# Reading the interface of a minibinder against Immunity protein 70

The target is Immunity protein 70 from Streptococcus: MTVGLKVDLYWYSIGTGDFLHSFFSTICVRLENNVWGSRFPILMNELYSGKLEPHQLEEALRELETIQKELERINPNQVVWDNEDRSKMPPWGDNISPDIKALSDYFVTSSGKNLISVIKRALLDAIDEQVELEIKNL

The starting binder is: NELAELAGLKERDDDDSPLAKAFKEFNEAAEKLFPGDEAMLEALQEIAQFLIYNPGGSREKAGEKALELLEEFAKENQ

Predicted starting complex, target first:
């Protein structure tokens, strides 16, 4: 199943559901002290459950910008594939390309784009149009 | 993305980086070879993603390697 973001008629490709979950798992464990949604409830609870309404978009963007700044300081070896089963590993293992220098650069979509940048663009587009931002399966 | 177009959605594709361009080519070629084959397309995307993280070299070449693998796969299945 291919997961992506939808804003009006635009589609923003992400990847598999497991891949997207790994982004949120990493935030939970590393930035929220393993308490899901404790710091970033709009992204972690509202967006991840399916969508953001227009009134939630600006706070989601602020959450994402904080996440980006903090992940810039964390080594990629701190990625968490699944916060509910810490024995699970990314399919590509932990001996990854040295070009990936921080967790802010770790997540790359199936379209070869930085995941954080993709979410930020979708949020900005949704703010500009004043419409909802959805997570969808195709 | 053909699945997005069938749903009436327009792929947001304004990133011109070499990696993004190569993966756009990869995804378009895969969809032409295996139209509507959701399982195969998902498997091919997982292979492409693997190369981003473990390219056997620099990440900049992951897209080129993915395209080479797809072309080889297509020849063997024709």
């Amino acid at each position: 199943m291919t997961v992506g973001l939808k804003v009006d008629l635009y589609w923003y490709s992400i990847g598999t559901g497991d891949f997207l979950h790994s982004f949120f798992s990493t935030i939970c464990v590393r930035l929220e002290n393993n308490v899901w949604g404790s710091r970033f409830p709009i992204l972690m609870n509202e967006l991840y459950s399916g969508k953001l309404e227009p009134h939630q978009l600006e706070e989601a963007l602020r959450e994402l910008e904080t996440i980006q700044k903090e992940l810039e300081r964390i080594n990629p070896n701190q990625v968490v594939w699944d916060n509910e089963d810490r024995s699970k590993m990314p399919p590509w293992g932990d001996n990854i390309s040295p070009d990936i220098k921080a967790l802010s650069d770790y997540f790359v979509t199936s379209s070869g784009k930085n995941l954080i940048s993709v979410i930020k663009r979708a949020l900005l587009d949704a703010i500009d149009e004043q419409v909802e931002l959805e997570i969808k399966n195709l | 993305n053909e699945l997005a177009e069938l749903a009436g959605l327009k792929e947001r594709d304004d990133d011109d980086s070499p990696l993004a361009k190569a993966f756009k080519e990869f995804n378009e070629a895969a969809e032409k070879l295996f139209p509507g084959d959701e399982a195969m397309l998902e498997a091919l995307q997982e292979i492409a993603q693997f190369l981003i993280y473990n390219p056997g070299g620099s990440r900049e070449k992951a897209g080129e390697k993915a395209l080479e693998l797809l072309e080889e796969f297509a020849k063997e299945n024709q």

Every structure and outcome here comes from computation, and none has been measured in an experiment.

## Helices 2 to 4 and the surface around target Trp92

The first variant changes binder Ala29 to Val and Glu68 to Lys, and its predicted binding is on par with the starting design, which remains the incumbent. Neither position, in helices 2 and 4 respectively, holds a steady contact with the target before or after. Binder Ala20 loses touch with target Lys113 at no evident cost.

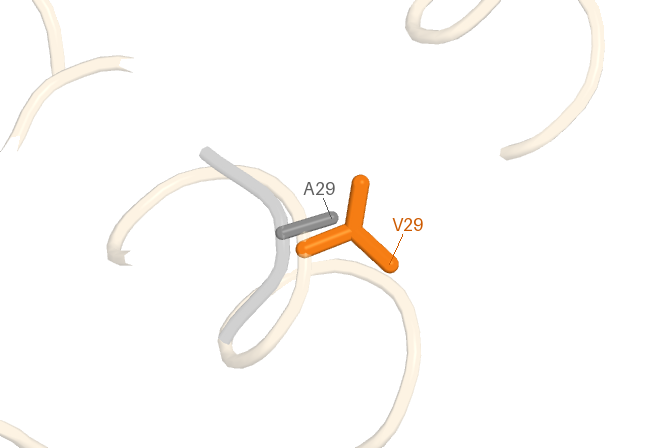
Binder Ala29 to Val, with the old side chain gray and the new one orange; target residues, blue in other close-ups, are too distant to appear. Dashes in these pictures mark polar contacts in a single prediction; the text counts only contacts that most of the models share.

Judged against the incumbent, Glu42 to Lys with Tyr53 to Val, both in helix 3, diminishes predicted binding. Binder Glu42 ordinarily hydrogen-bonds to the backbone of target Met1, while binder Tyr53 lies among target Trp92, Ile100 and Tyr106. The variant cannot be placed reliably, and either the charge reversal or the missing ring could be responsible.

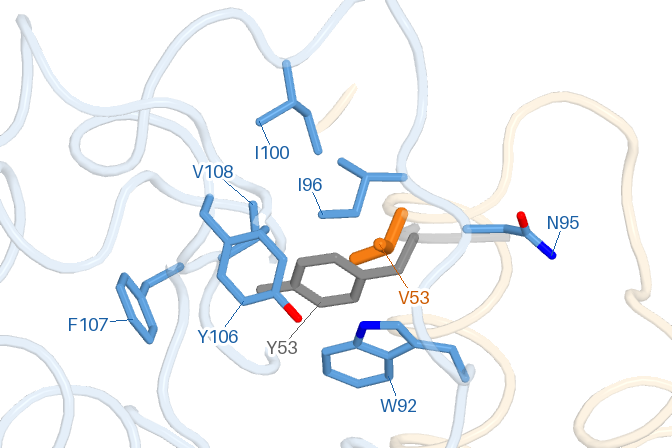
Binder Tyr53 to Val, near target Trp92, Ile100 and Tyr106.

With Tyr53 to His alone, modelled binding rises, and His53 is carried forward. The smaller ring still meets target Trp92 and Tyr106, but gives up Ile100 and the hydrogen bonds to the Tyr106 and Val108 backbone. Its main chain keeps a bond to target Ser97 and adds one to Asn95, while binder Gln45 gains one to the backbone of target Ser110. Histidine may preserve the useful ring packing while letting the helix settle differently.

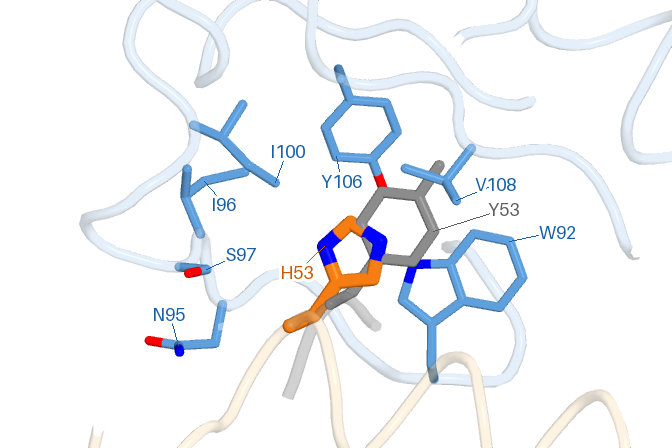
Binder Tyr53 to His, with target Trp92, Asn95, Ser97 and Tyr106.

In terms of predicted binding, Asp15 to Ile with Phe23 to Tyr is inferior to the incumbent. In helix 2, tyrosine covers target Ser110 to Gly112 just as phenylalanine does. In the preceding loop, isoleucine only grazes target Lys113, and binder Arg12 loses its backbone bond to that lysine. Removing an acid beside a positive charge is a plausible cause, though the mutations are not separated.

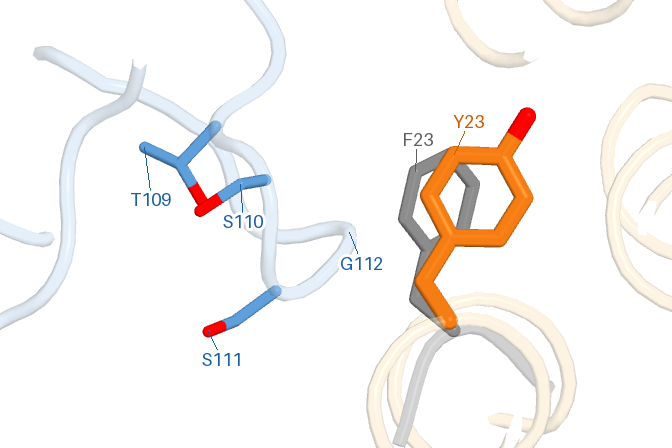
Binder Phe23 to Tyr, beside target Ser110, Ser111 and Gly112.

Gly56 to Lys confers essentially no change in computed binding, and the incumbent stays. This position in the loop after helix 3 makes no lasting target contact with either residue.

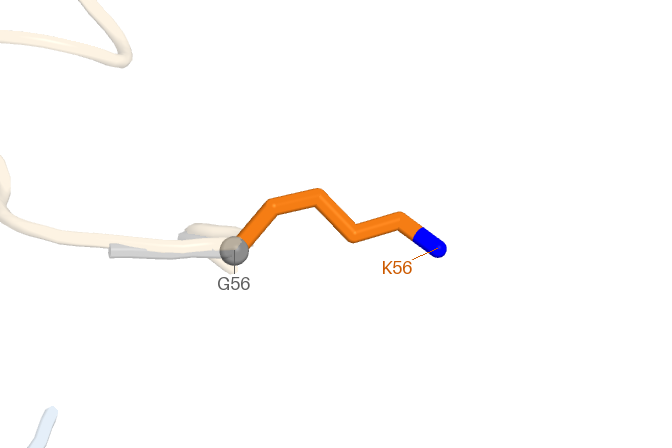
Binder Gly56 to Lys, with no target residue near enough to draw.

Next comes Asn27 to His in helix 2, and modelled binding drops sharply. The asparagine hydrogen-bonds to the backbone of target Ser110, whereas the variant has no dependable bound arrangement. The bulkier ring may be hard to accommodate in this particular version of the binder.

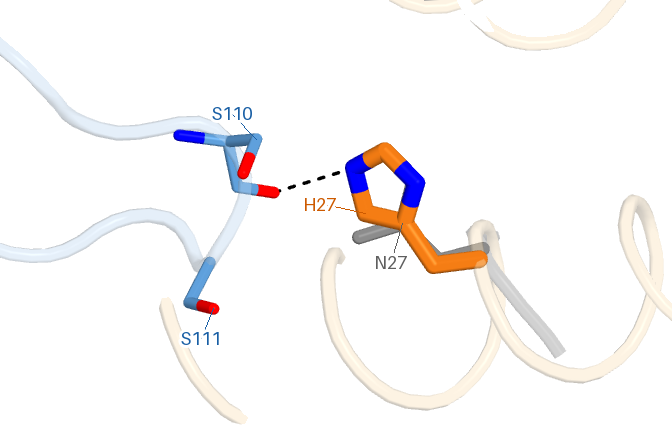
Binder Asn27 to His, next to target Ser110 and Ser111.

## Helix 3 and its neighbours along the target loops

His53 to Thr is predicted to make the binder far inferior to the incumbent. Histidine rests against target Trp92 and Tyr106, and with threonine the docking becomes uncertain. A short, branched side chain presumably cannot reach across those aromatics as a flat ring does.

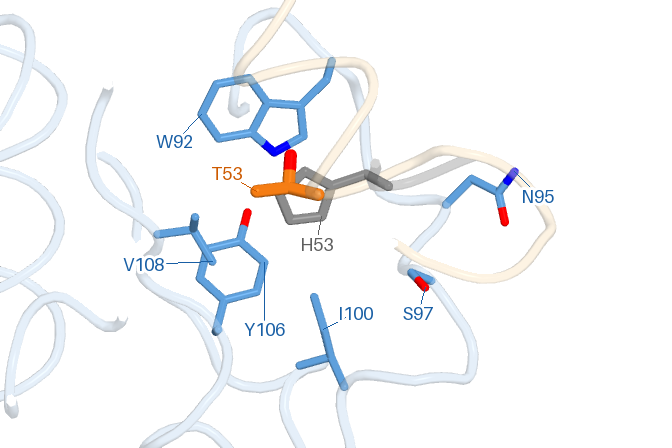
Binder His53 to Thr, with target Trp92, Asn95 and Tyr106.

Against the incumbent, Gln45 to Glu weakens predicted binding. This helix 3 residue still touches target Ser110 but no longer bonds to its backbone, which makes sense if the amide is the donor, since a carboxylate cannot fill that role. Farther away, the salt bridge from binder Asp14 to target Arg121 also disappears, so the local bond need not be the explanation.

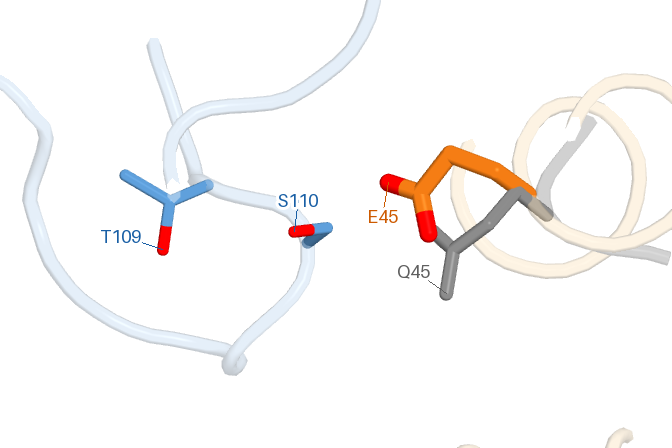
Binder Gln45 to Glu, beside target Thr109 and Ser110.

When Gln49 to Ile is combined with His53 to Lys, modelled binding falls steeply. In the incumbent, both helix 3 residues lean on target Trp92, and the glutamine also bonds to the backbone of target Val108. Amide and ring vanish together and no trustworthy complex emerges, so the blame cannot be divided.

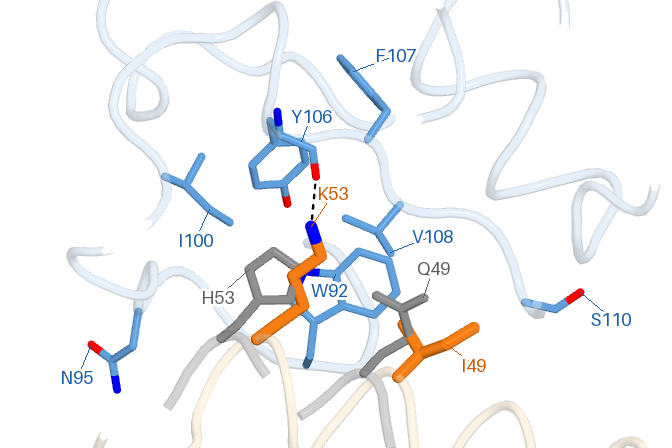
Binder Gln49 to Ile and His53 to Lys, with target Trp92, Tyr106 and Val108.

Arg59 to Phe, in helix 4, leaves predicted binding level with the incumbent and is not kept. The main-chain hydrogen bond to target Asp99 survives, as does the packing there, and the ring also reaches target Ile100. The positive charge seems dispensable despite the neighbouring acid.

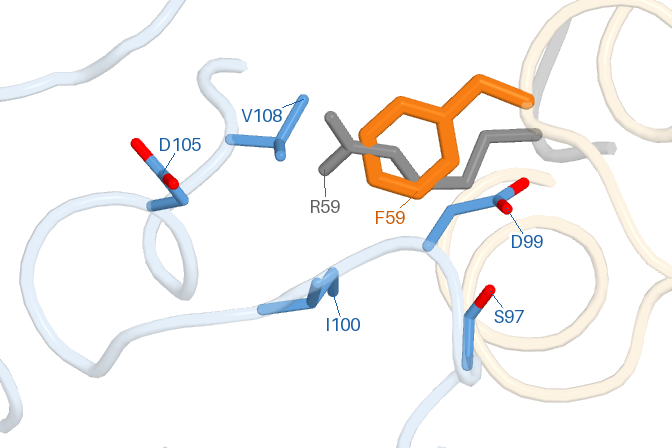
Binder Arg59 to Phe, near target Asp99, Ile100 and Asp105.

Judged against the incumbent, Gln49 to Val alone greatly diminishes computed binding. The variant has no convincing placement, but this time the loss belongs to a single position. Valine cannot reproduce the side-chain bond to the backbone of target Val108, has less reach toward target Trp92 and is a poorer helix former, any of which could contribute.

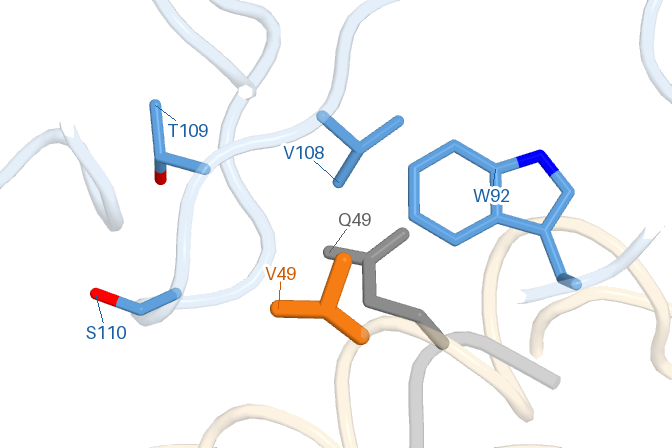
Binder Gln49 to Val, with target Trp92, Val108 and Ser110.

With Leu19 to Gln and Glu46 to Met, binding drops a long way in the model. In helix 2, position 19 trades nonpolar contact with target Gly112 for a hydrogen bond to its backbone. In helix 3, Glu46 touches target Pro91, but methionine finds no steady partner. Other bonds rearrange, with gains at target Met1 and Tyr106 and losses at Asn95 and Ser110. Either mutation may be at fault, and the new hydrogen bonds evidently do not compensate.

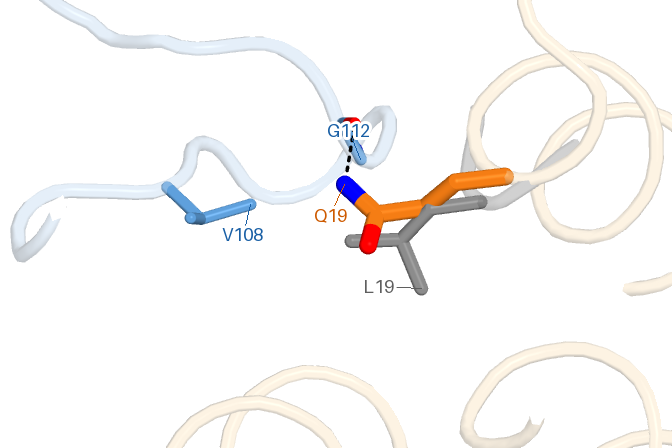
Binder Leu19 to Gln, near target Val108 and Gly112.

Gln45 to Ala is predicted to make the binder superior to the incumbent, and it is carried forward. Alanine only brushes target Ser110 and loses the hydrogen bond, so that bond cannot be essential. A turn along the helix, binder Gln49 gains contact with target Phe19 and a bond to the backbone of target Ile14, while binder Glu46 shifts from target Pro91 to Thr16. A small side chain may let helix 3 seat better, whereas glutamate keeps the bulk and adds a charge.

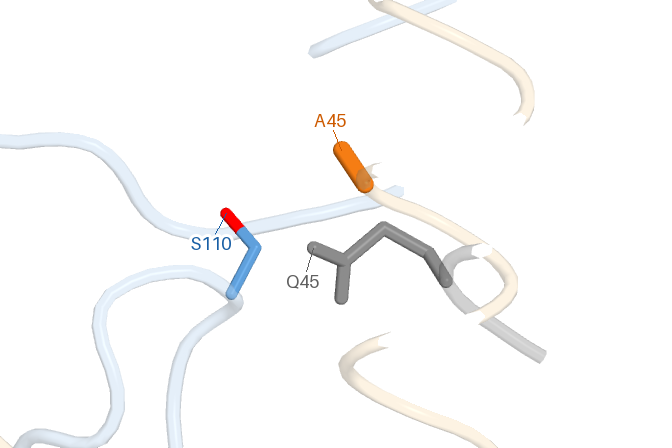
Binder Gln45 to Ala, beside target Ser110.

## Helices 1 and 2, the connecting loops and their surroundings

Ala4 to Leu together with Asn27 to His confers improved predicted binding, and both join the incumbent. In helix 1, leucine keeps the contact with target Trp11 and extends to Leu138, a natural hydrophobic match. Binder Asn27 by now only skims target Ser110 and Ser111, and histidine restores a bond to the Ser110 backbone. The same histidine fares very badly in the earlier variant, so its effect appears to depend on context, perhaps Ala45 or Leu4. Neither new mutation can be credited alone.

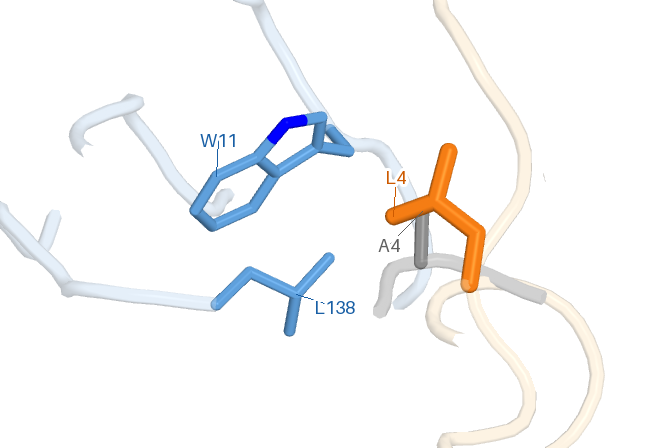
Binder Ala4 to Leu, with target Trp11 and Leu138.

The next variant carries Pro55 to Ala and Gly56 to Lys, and modelled binding falls heavily. Proline sits against target Ser97, which alanine hardly reaches, and the lysine makes only glancing contact with target Pro98. Binder Ser58 loses its bond to target Asp99, and binder Gln49 parts from target Phe19. Since Lys56 alone is neutral in an earlier background, suspicion falls on losing the rigid proline, or on changing both loop residues at once.

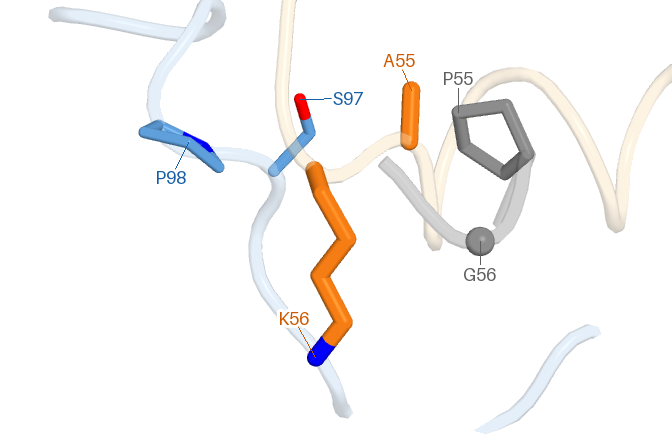
Binder Pro55 to Ala and Gly56 to Lys, beside target Ser97 and Pro98.

In terms of expected binding, Lys61 to Glu is on par with the incumbent, which stands. This helix 4 position has no persistent target contact with either charge, and shifts in the contacts of binder Ser58 and Arg59 have little net effect.

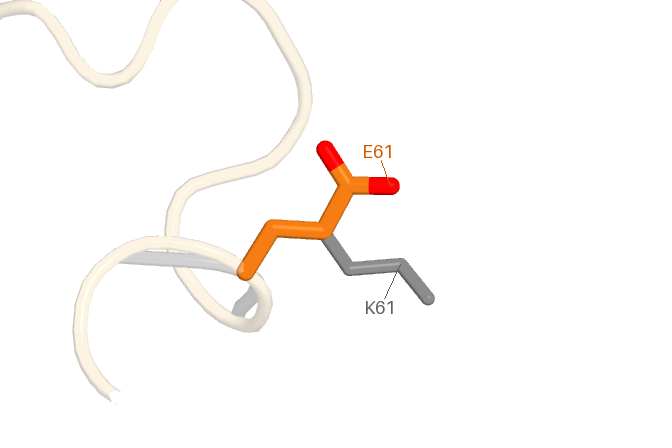
Binder Lys61 to Glu, with no target residue within drawing distance.

Compared with the incumbent, Lys10 to Val with His53 to Val gives much weaker predicted binding. Binder Lys10, in the loop after helix 1, pairs its backbone with target Leu9 and Trp11 and lies against Tyr10. Binder His53 now nestles among target Phe19, Trp92, Tyr106 and Val108, bonding to the backbone of the last two. The variant cannot be positioned with any certainty. Losing the ring fits the earlier results at position 53, although Val10 may contribute.

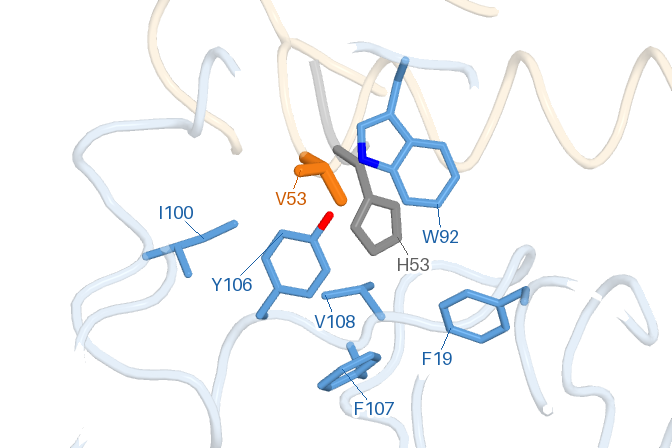
Binder His53 to Val, among target Phe19, Trp92, Tyr106 and Val108.

## The whole interface

The best design carries Ala4 to Leu, Asn27 to His, Gln45 to Ala and Tyr53 to His. It is predicted to bind far better than the start, with a confidently modelled interface.

Its sequence is: NELLELAGLKERDDDDSPLAKAFKEFHEAAEKLFPGDEAMLEALAEIAQFLIHNPGGSREKAGEKALELLEEFAKENQ

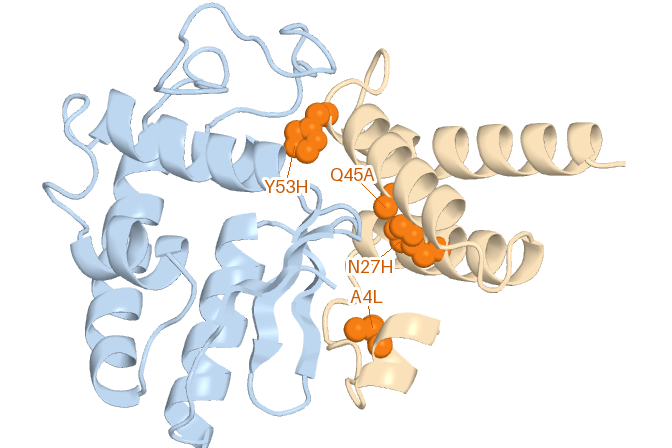
The final complex, with the target pale blue, the binder pale orange and the side chains that differ from the start as orange spheres.

The predictions favor a binder centred on helix 3. Position 53 wants a ring against target Trp92 and Tyr106, with histidine preferred to tyrosine. Position 49 wants glutamine, whose amide reaches the target backbone at Ile14, Thr16 and Val108, and position 45 does best with a small, neutral alanine facing target Ser110. With those in place, binder Leu4 and His27 are favored as a pair.

Around this centre, the favored design keeps binder Leu19 and Phe23 over target Gly112, and binder Pro55 against target Ser97. Binder Lys10 and Arg12 pair through their backbones with the target strand at Trp11, while binder Arg12 and Asp14 form salt bridges to target Asp125 and Arg121, respectively. None of these is tested in isolation.

The predictions argue against short, branched residues at binder positions 49 and 53, and against glutamate at 45. Less firmly, because the mutations come in pairs, they discourage making Leu19 polar, making Asp15 or Glu46 hydrophobic, or removing Pro55. The mutations tried away from the target, at binder positions 29, 61 and 68, offer no predicted gain.